A minibinder against the plastocyanin-like domain of pseutarin-C

The starting design is a 68-residue minibinder that lays its second and third helices against the plastocyanin-like domain of the non-catalytic subunit of pseutarin-C, a prothrombin activator from Pseudonaja textilis venom. All structures and binding outcomes here are computed predictions, and none has been measured.

Target sequence: QLREYHIAAQLEDWDYNPQPEELSRLSESDLTFKKIVYREYELDFKQEEPRDALSGLLGPTLRGEVGDSLIIYFKNFATQPVSIHPQSAVYNKWSEGSSYSDGTSDVERLDDAVPPGQSFKYVWNITAEIGPKKADPPCLTYAYYSHVNMVRDFNSGLIGALLIC

Starting design: GLEAELRRIRDAAVERALREDDPIGPLEEALRALNRVDDGGDQERIAVRFIDEILVLFQRERDRRARQ

Modelled complex:
């Protein structure tokens, strides 16, 4: 089956303070930070889809089943080149030649580095190798994130859940 | 129980990510551990919460350190 997602990377002001006090280590509850996050949009990228109130900085949950193709229409509304890719266990290209290294690698193999203001269409084919096996839970949890500068991008908030059922 | 085990996995991942200033490997290791656990419930909500907690705890502490 084909599953389509419209995902943007965008800047947001983030305030850790609204969280329950038992999770807070900050003494200054009014501090805000600039983050780049993934958000889901309707098909023309003019209106963001409603968010799950509990998701926080986390991007939209992407779902697929073995045999599906996930089509990700990606638009970069942020001010830095970014991308969107599943972790290596999901992405065949990754298993042959790792693009991740110690997190400070340049981005020269990045036909997947999408410049500010630009769009890119990704296709992720879900194979049986990454799906749940007989002894596994019904769904397996992976992450997706930006591979342009993994440490920088993760610290900005460019990460989300990928469920393969 | 299960919640306590998941919290231990989460906290270990965050601690390692902060120590190494690199969350990717610890996150992926934590997800492998999560995938071995049969929660019997709403797997999507558990998975989303698990990743969000790792992300927030790591980023909050990293941001706090950068301001000192």
């Amino acid at each position: 089956q084909l599953r389509e997602y419209h995902i943007a990377a965008q800047l947001e002001d983030w305030d850790y303070n609204p969280q329950p006090e038992e999770l807070s280590r900050l003494s200054e509850s009014d501090l805000t930070f600039k983050k780049i996050v993934y958000r889901e949009y309707e098909l023309d990228f003019k209106q963001e889809e409603p968010r799950d109130a509990l998701s926080g900085l986390l991007g939209p949950t992407l779902r697929g089943e073995v045999g599906d193709s996930l089509i990700i229409y990606f638009k970069n509304f942020a001010t830095q080149p970014v991308s969107i890719h599943p972790q290596s266990a999901v992405y065949n290209k990754w298993s042959e030649g790792s693009s991740y290294s110690d997190g400070t690698s340049d981005v020269e193999r990045l036909d997947d580095a999408v410049p500010p203001g630009q769009s890119f269409k990704y296709v992720w084919n879900i194979t049986a190798e990454i799906g749940p096996k007989k002894a596994d839970p019904p769904c397996l949890t992976y992450a997706y994130y930006s591979h342009v500068n993994m440490v920088r991008d993760f610290n900005s908030g460019l990460i989300g859940a990928l469920l393969i059922c | 129980g299960l919640e306590a085990e998941l919290r231990r996995i989460r906290d270990a991942a965050v601690e390692r990510a902060l120590r190494e200033d690199d969350p990717i490997g610890p996150l992926e290791e934590a997800l492998r551990a999560l995938n071995r656990v049969d929660d019997g419930g709403d797997q999507e909500r558990i998975a989303v919460r698990f990743i969000d907690e790792i992300l927030v705890l790591f980023q909050r502490e990293r941001d706090r350190r950068a301001r000192q």

Binder P23, I24, L27, L55 and F58 gather around target F154, and binder I51 rests on target L58, I159 and A161. Polar contacts flank this hydrophobic centre. On one side, binder N35 and Q43 hydrogen-bond to the target backbone and binder E44 pairs with target R63; on the other, binder D63 meets target Y16 and K35. Each mutant is made by editing the incumbent, the best binder so far.

1. N35->Q + I51->V alters an asparagine hydrogen-bonded to the backbone of target T141 and the central isoleucine. If these edits are made, binding is predicted to be far poorer. Q35 touches target L140 but loses the bond, and V51 no longer reaches target A161. An overlong amide or an undersized hydrophobic side chain could be responsible.

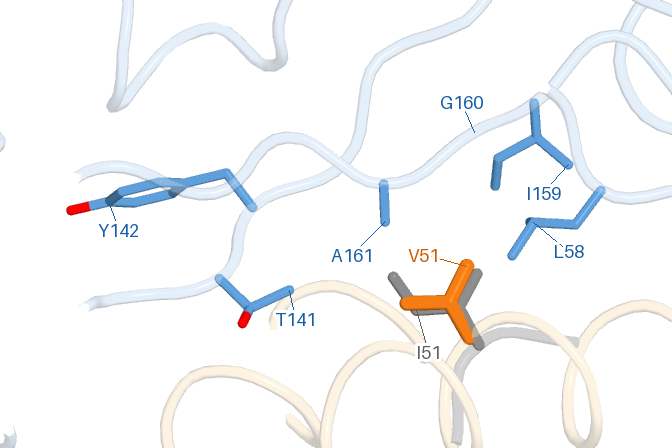
Binder edit I51->V beside target L58, I159 and A161, with the old side chain gray, the new one orange and target residues blue. In every panel, a dashed line is a polar contact in that particular model; a bond that most other predictions lack is treated as absent in the text.

2. Q43->A + L55->V shortens a glutamine bonded to the backbone of target C139 and a leucine lying against target F154 and I159. The prediction for the binder is that the pair makes it bind better, and both edits are carried forward. A43 gives up the bond, while V55 keeps the leucine's partners and adds target L58. Valine may fit this hydrophobic patch more comfortably, though this mutant cannot apportion credit.

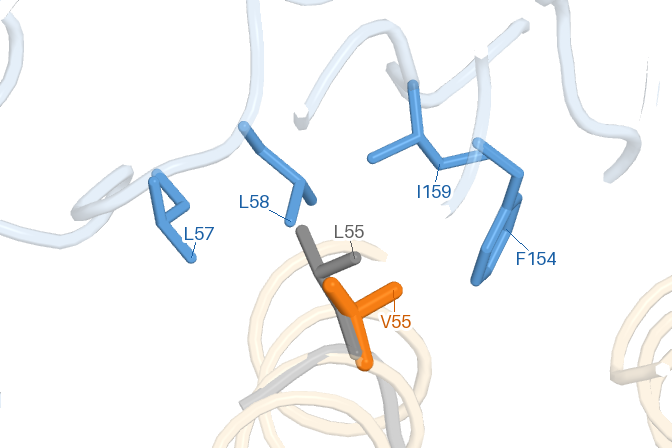
Binder edit L55->V among target L57, L58, F154 and I159.

3. I51->L reshapes the third-helix residue resting on target L58 and A161. The thing to know about this edit is that it is expected to leave the interaction about as strong, so the incumbent stands. Leucine meets the same partners, presumably because it matches isoleucine in size and hydrophobicity.

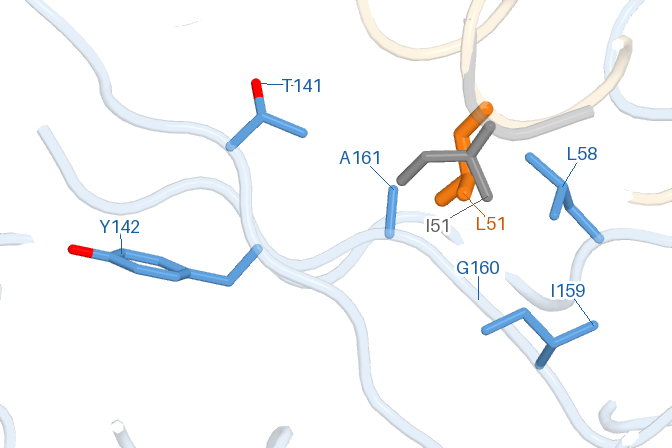
Binder edit I51->L near target L58, I159 and A161.

4. E44->I + D63->L removes the third-helix carboxylates that form salt bridges with target R63 and K35. Modelling suggests that the binder roughly retains its affinity, and neither edit is kept. I44 only grazes target T61 and L163, while L63 stays against target F33. The bridges may contribute little overall, as is common where water competes for charged groups.

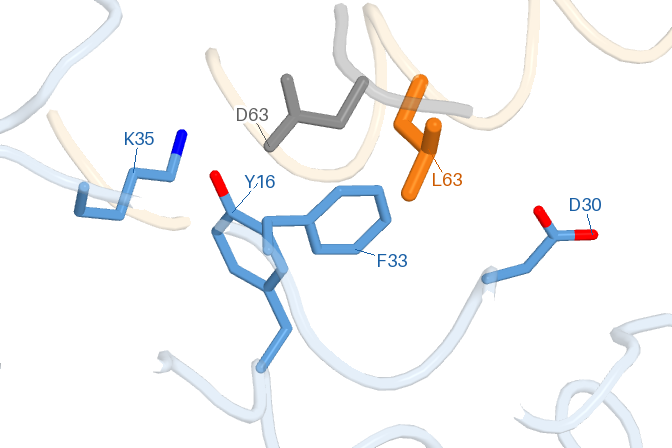
Binder edit D63->L beside target Y16, F33 and K35.

5. E28->R + Q59->L replaces a second-helix glutamate hydrogen-bonded to target Y145 and a third-helix glutamine bonded to target K35 and the F154 backbone. The double substitution enhances predicted affinity, and the mutant becomes the incumbent. R28 merely brushes target Q87, S88 and Y145, whereas L59 lies against target Y16, F154 and N155. Nonpolar contact with these rings may outweigh the lost bonds, although either edit could supply the gain.

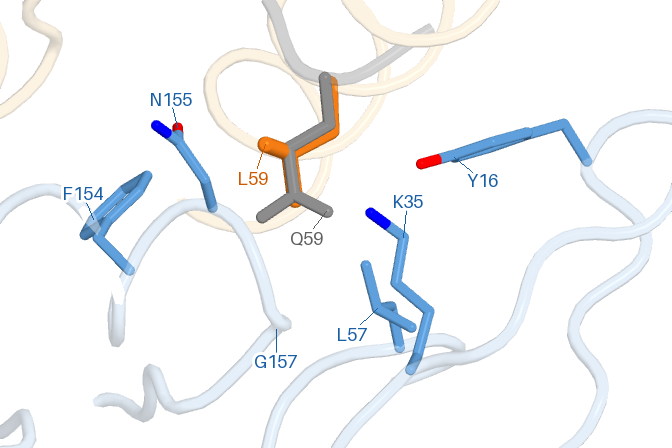
Binder edit Q59->L among target Y16, K35, F154 and N155.

6. V48->I + I51->M lengthens a valine touching target T61 and the isoleucine on target L58 and A161. If both edits are made, binding is expected to be comparable, and the incumbent stays. I48 adds target L54, and M51 spreads to target A143, I159 and G160. The cost of ordering a flexible methionine may offset its wider reach.

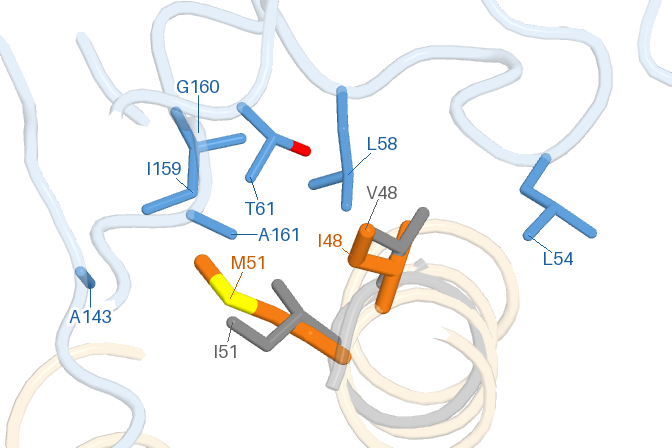
Binder edits V48->I + I51->M with target L54, L58, T61, I159 and A161.

7. A43->Q restores glutamine where alanine scarcely reaches target C139. In the prediction, this makes the binder bind no differently, and alanine is retained. The hydrogen bond to the target C139 backbone returns without benefit, which suggests that L55->V drives the gain in mutant 2.

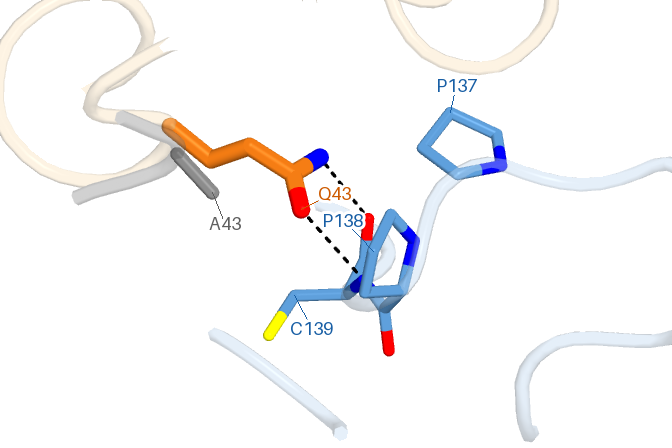
Binder edit A43->Q beside target P137, P138 and C139.

8. D63->L on its own replaces the aspartate that bonds to target Y16, pairs with target K35 and touches target F33. The point about this edit is that it leaves the modelled binding strength much the same, so it is not adopted. Leucine lies against both aromatic rings, and this nonpolar contact plausibly compensates for the polar ones lost.

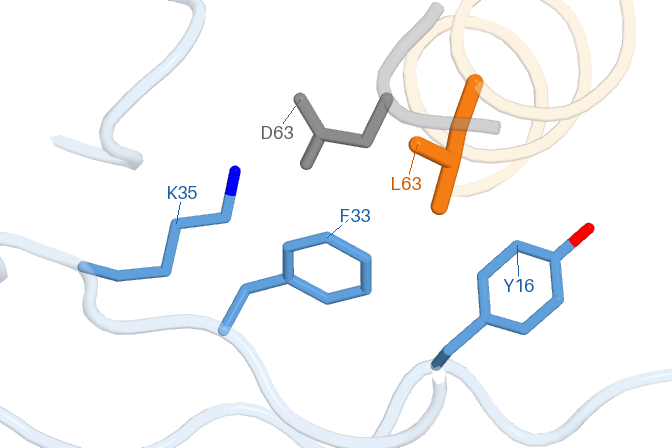
Binder edit D63->L with target Y16, F33 and K35.

9. R60->Y puts a ring in place of an arginine leaning on target Y16. Modelling suggests that affinity holds steady, and the incumbent remains. Y60 keeps that contact, adds target L31 and bonds to target Y16 through its own backbone. Binder L59 meanwhile leaves target Y16, so gains and losses may cancel.

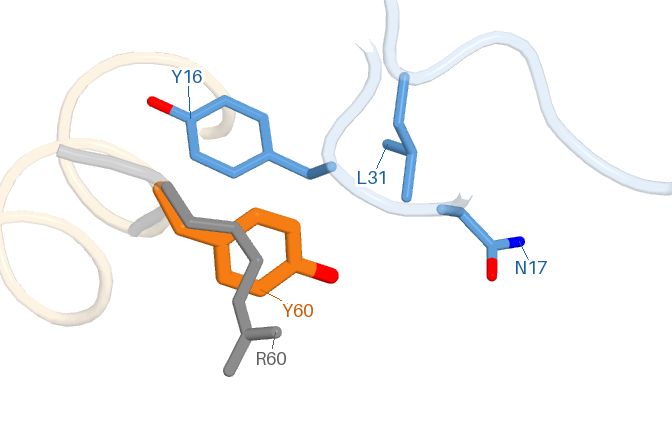
Binder edit R60->Y near target Y16, N17 and L31.

10. E44->L + D63->I exchanges the salt-bridge partners of target R63 and K35 for aliphatic residues. The substitutions reduce predicted affinity and are discarded. L44 touches target T61, R63 and L163, and I63 touches target W14, Y16 and F33. Charge loss alone is an unlikely cause, since mutant 4 tolerates it. Side-chain shape may matter, but the contacts do not explain the difference.

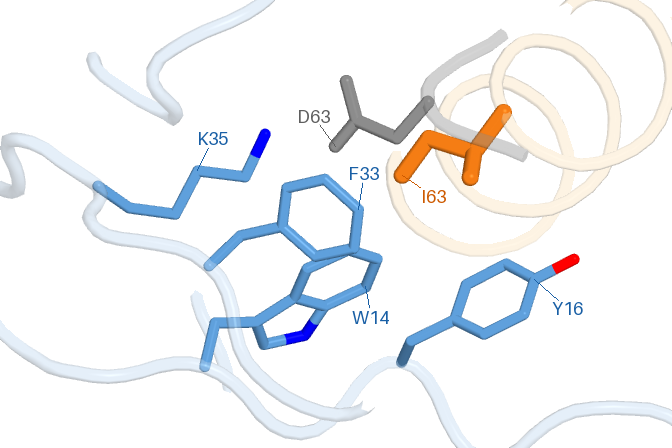
Binder edit D63->I among target W14, Y16, F33 and K35.

11. L34->F enlarges a second-helix leucine that sits on target T141. If this edit is made, binding is predicted to be slightly better, and F34 joins the incumbent. The ring meets the same threonine, while binder E44 settles against target R63. A broader side chain may cover this strand more fully, although it finds no new partner.

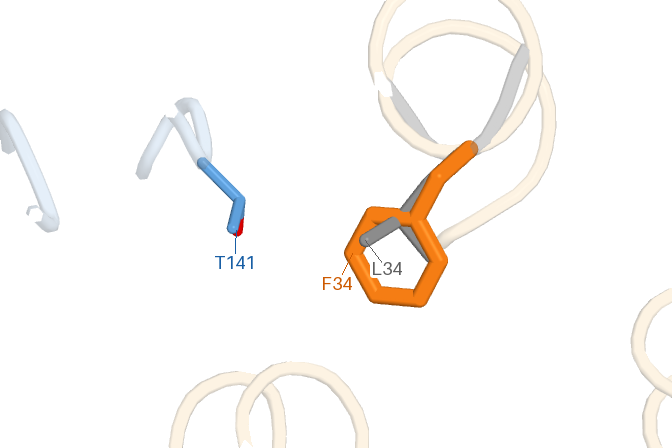
Binder edit L34->F beside target T141.

12. I24->T + D52->Q alters an isoleucine on target Y145, M150 and F154 and an aspartate on target L58. The computed verdict is that the binder binds about as well, and neither edit is kept. T24 loses only target F154, and Q52 stays on target L58. The other binder residues surrounding that phenylalanine may cushion the loss.

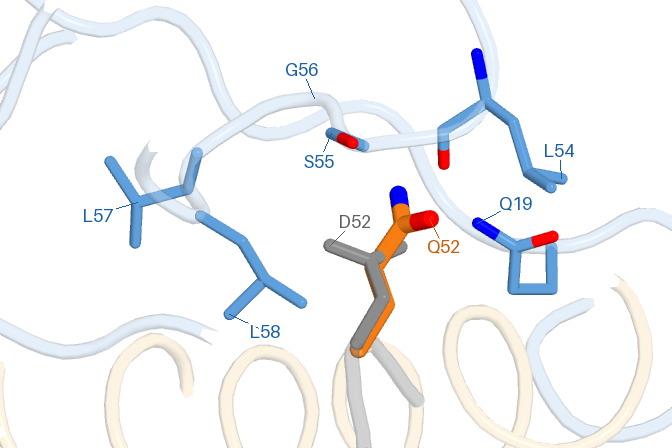
Binder edit D52->Q beside the target loop from L54 to L58.

13. A43->Q + D52->N places amides at an alanine with no lasting target contact and at the aspartate beside target L58. The thing to note is that the predicted strength of the interaction is essentially unchanged, so the incumbent stands. Q43 touches target P138 and bonds to the target C139 backbone, while N52 remains on target L58. The charge at binder position 52 appears dispensable.

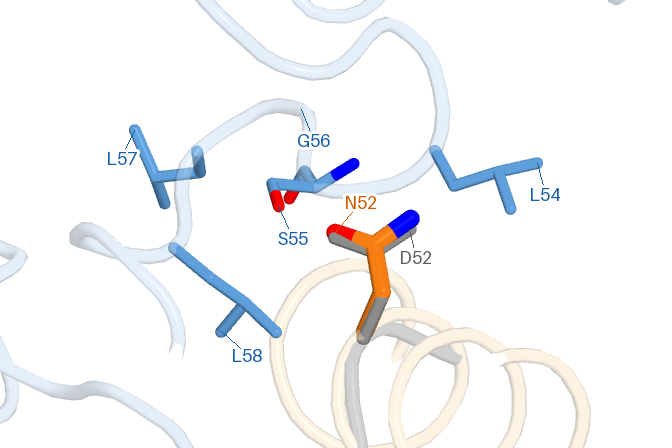
Binder edit D52->N near target L54, G56 and L58.

14. R45->W + R67->F replaces one third-helix arginine touching target L54 and another that bonds to the target T32 backbone and lies on target F33. Modelling suggests that the binder loses affinity, and the mutant is set aside. W45 finds no stable partner, and F67 shifts to target L26 and D30. Either ring may lack the flexible reach that lets arginine make the original contacts.

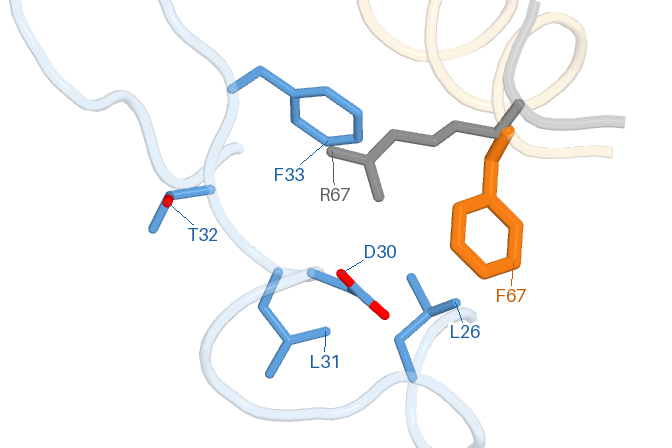
Binder edit R67->F with target L26, D30, T32 and F33.

15. L59->Q returns glutamine to the site where leucine contacts target Y16 and N155. The substitution lowers computed affinity, so leucine stays. Q59 recovers its hydrogen bonds to target K35 and the F154 backbone, but these probably fail to repay the cost of stripping water from an amide. This isolated reversal supports a role for L59 in the gain of mutant 5.

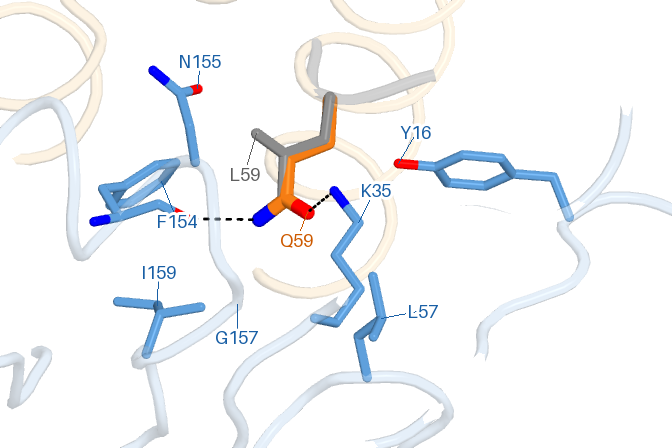
Binder edit L59->Q among target Y16, K35, F154 and N155.

16. D63->Y + R67->I changes the end of the third helix, where the aspartate engages target Y16 and K35 and the arginine holds target T32 and F33. If the pair is introduced, binding is expected to be poorer, and the incumbent is kept. Y63 touches target Y16, L26 and F33 without the polar bonds, and I67 only skims target L26. Losing binder R67, as in mutant 14, is a plausible cause, though neither mutant isolates it.

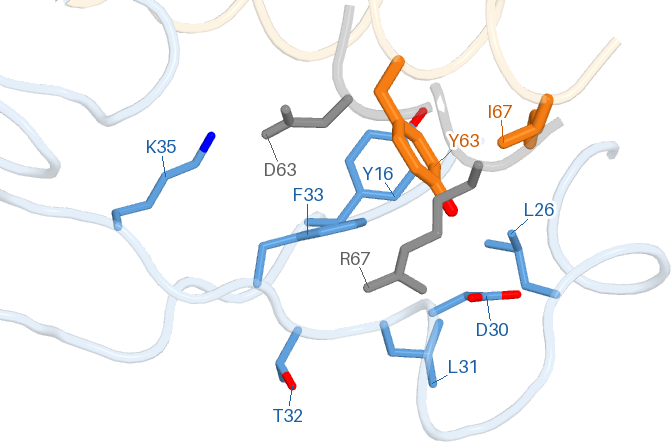
Binder edits D63->Y + R67->I with target Y16, L26, T32, F33 and K35.

17. D52->Q + R60->A edits the aspartate on target L58 and the arginine on target Y16. As modelled, the pair makes the binder bind no differently, and it is not carried forward. Q52 bonds to the backbone of target L54 and G56, and A60 still touches target Y16. That contact apparently needs no long side chain, and the new loop bonds may simply replace bonds to water.

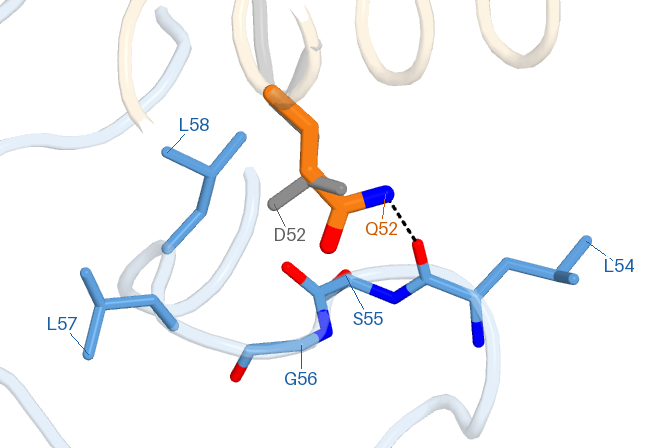
Binder edit D52->Q beside target L54, S55, G56 and L58.

18. P23->L + A47->T enlarges a second-helix proline on target F154 and a third-helix alanine on target T141. What matters about this pair is that it weakens the predicted interaction, so the incumbent stands. Both new residues keep their partners, but binder I24, L27 and F34 lose target Y145, F154 and T141, respectively. Added bulk at either site may lift the second helix from its seat.

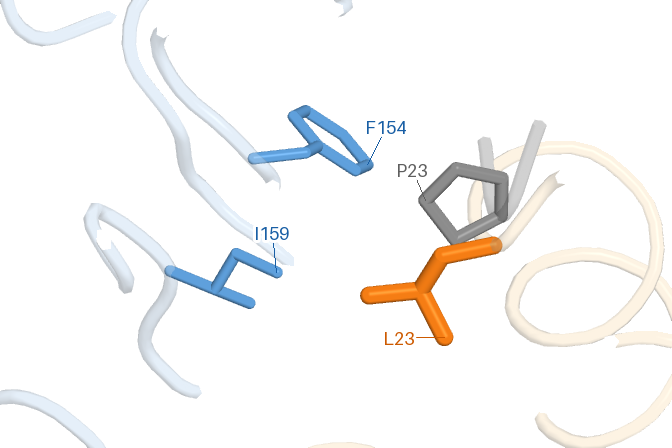
Binder edit P23->L near target F154 and I159.

The best design overall is mutant 11, which carries E28->R + L34->F + Q43->A + L55->V + Q59->L. It is predicted to bind far better than the starting design, and its interface is modelled with confidence.

Final design: GLEAELRRIRDAAVERALREDDPIGPLREALRAFNRVDDGGDAERIAVRFIDEIVVLFLRERDRRARQ

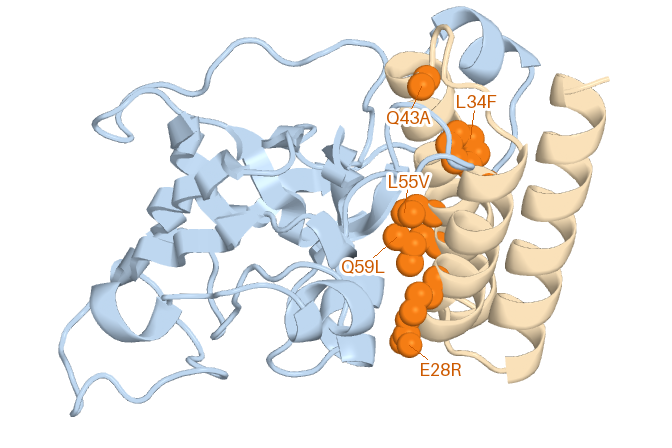
The whole final complex, with the target pale blue, the binder pale orange and the side chains that differ from the start as orange spheres.

The predictions favor a binder with a closely fitted hydrophobic centre. Binder P23, I24, L27, V55 and F58 surround target F154, while binder L31, F34 and A47 cover the strand around target T141. The clearest preference is for leucine over glutamine at binder position 59, beside target Y16 and N155. Phenylalanine is slightly preferred at position 34, and valine, by inference, at position 55. Position 51 accepts isoleucine or leucine, and methionine at least alongside I48.

At the margins, the predictions favor keeping binder N35 and R67, which hydrogen-bond to the target backbone, although the evidence for each comes from paired edits. Binder positions 43, 52 and 60 are permissive, and extra hydrogen bonds there bring no evident gain. Position 63 takes aspartate or leucine. The combinations to avoid are a longer amide at 35 with a smaller residue at 51, added bulk at 23 and 47, leucine at 44 with isoleucine at 63, and a hydrophobic residue at 67 with an aromatic one at 45 or 63.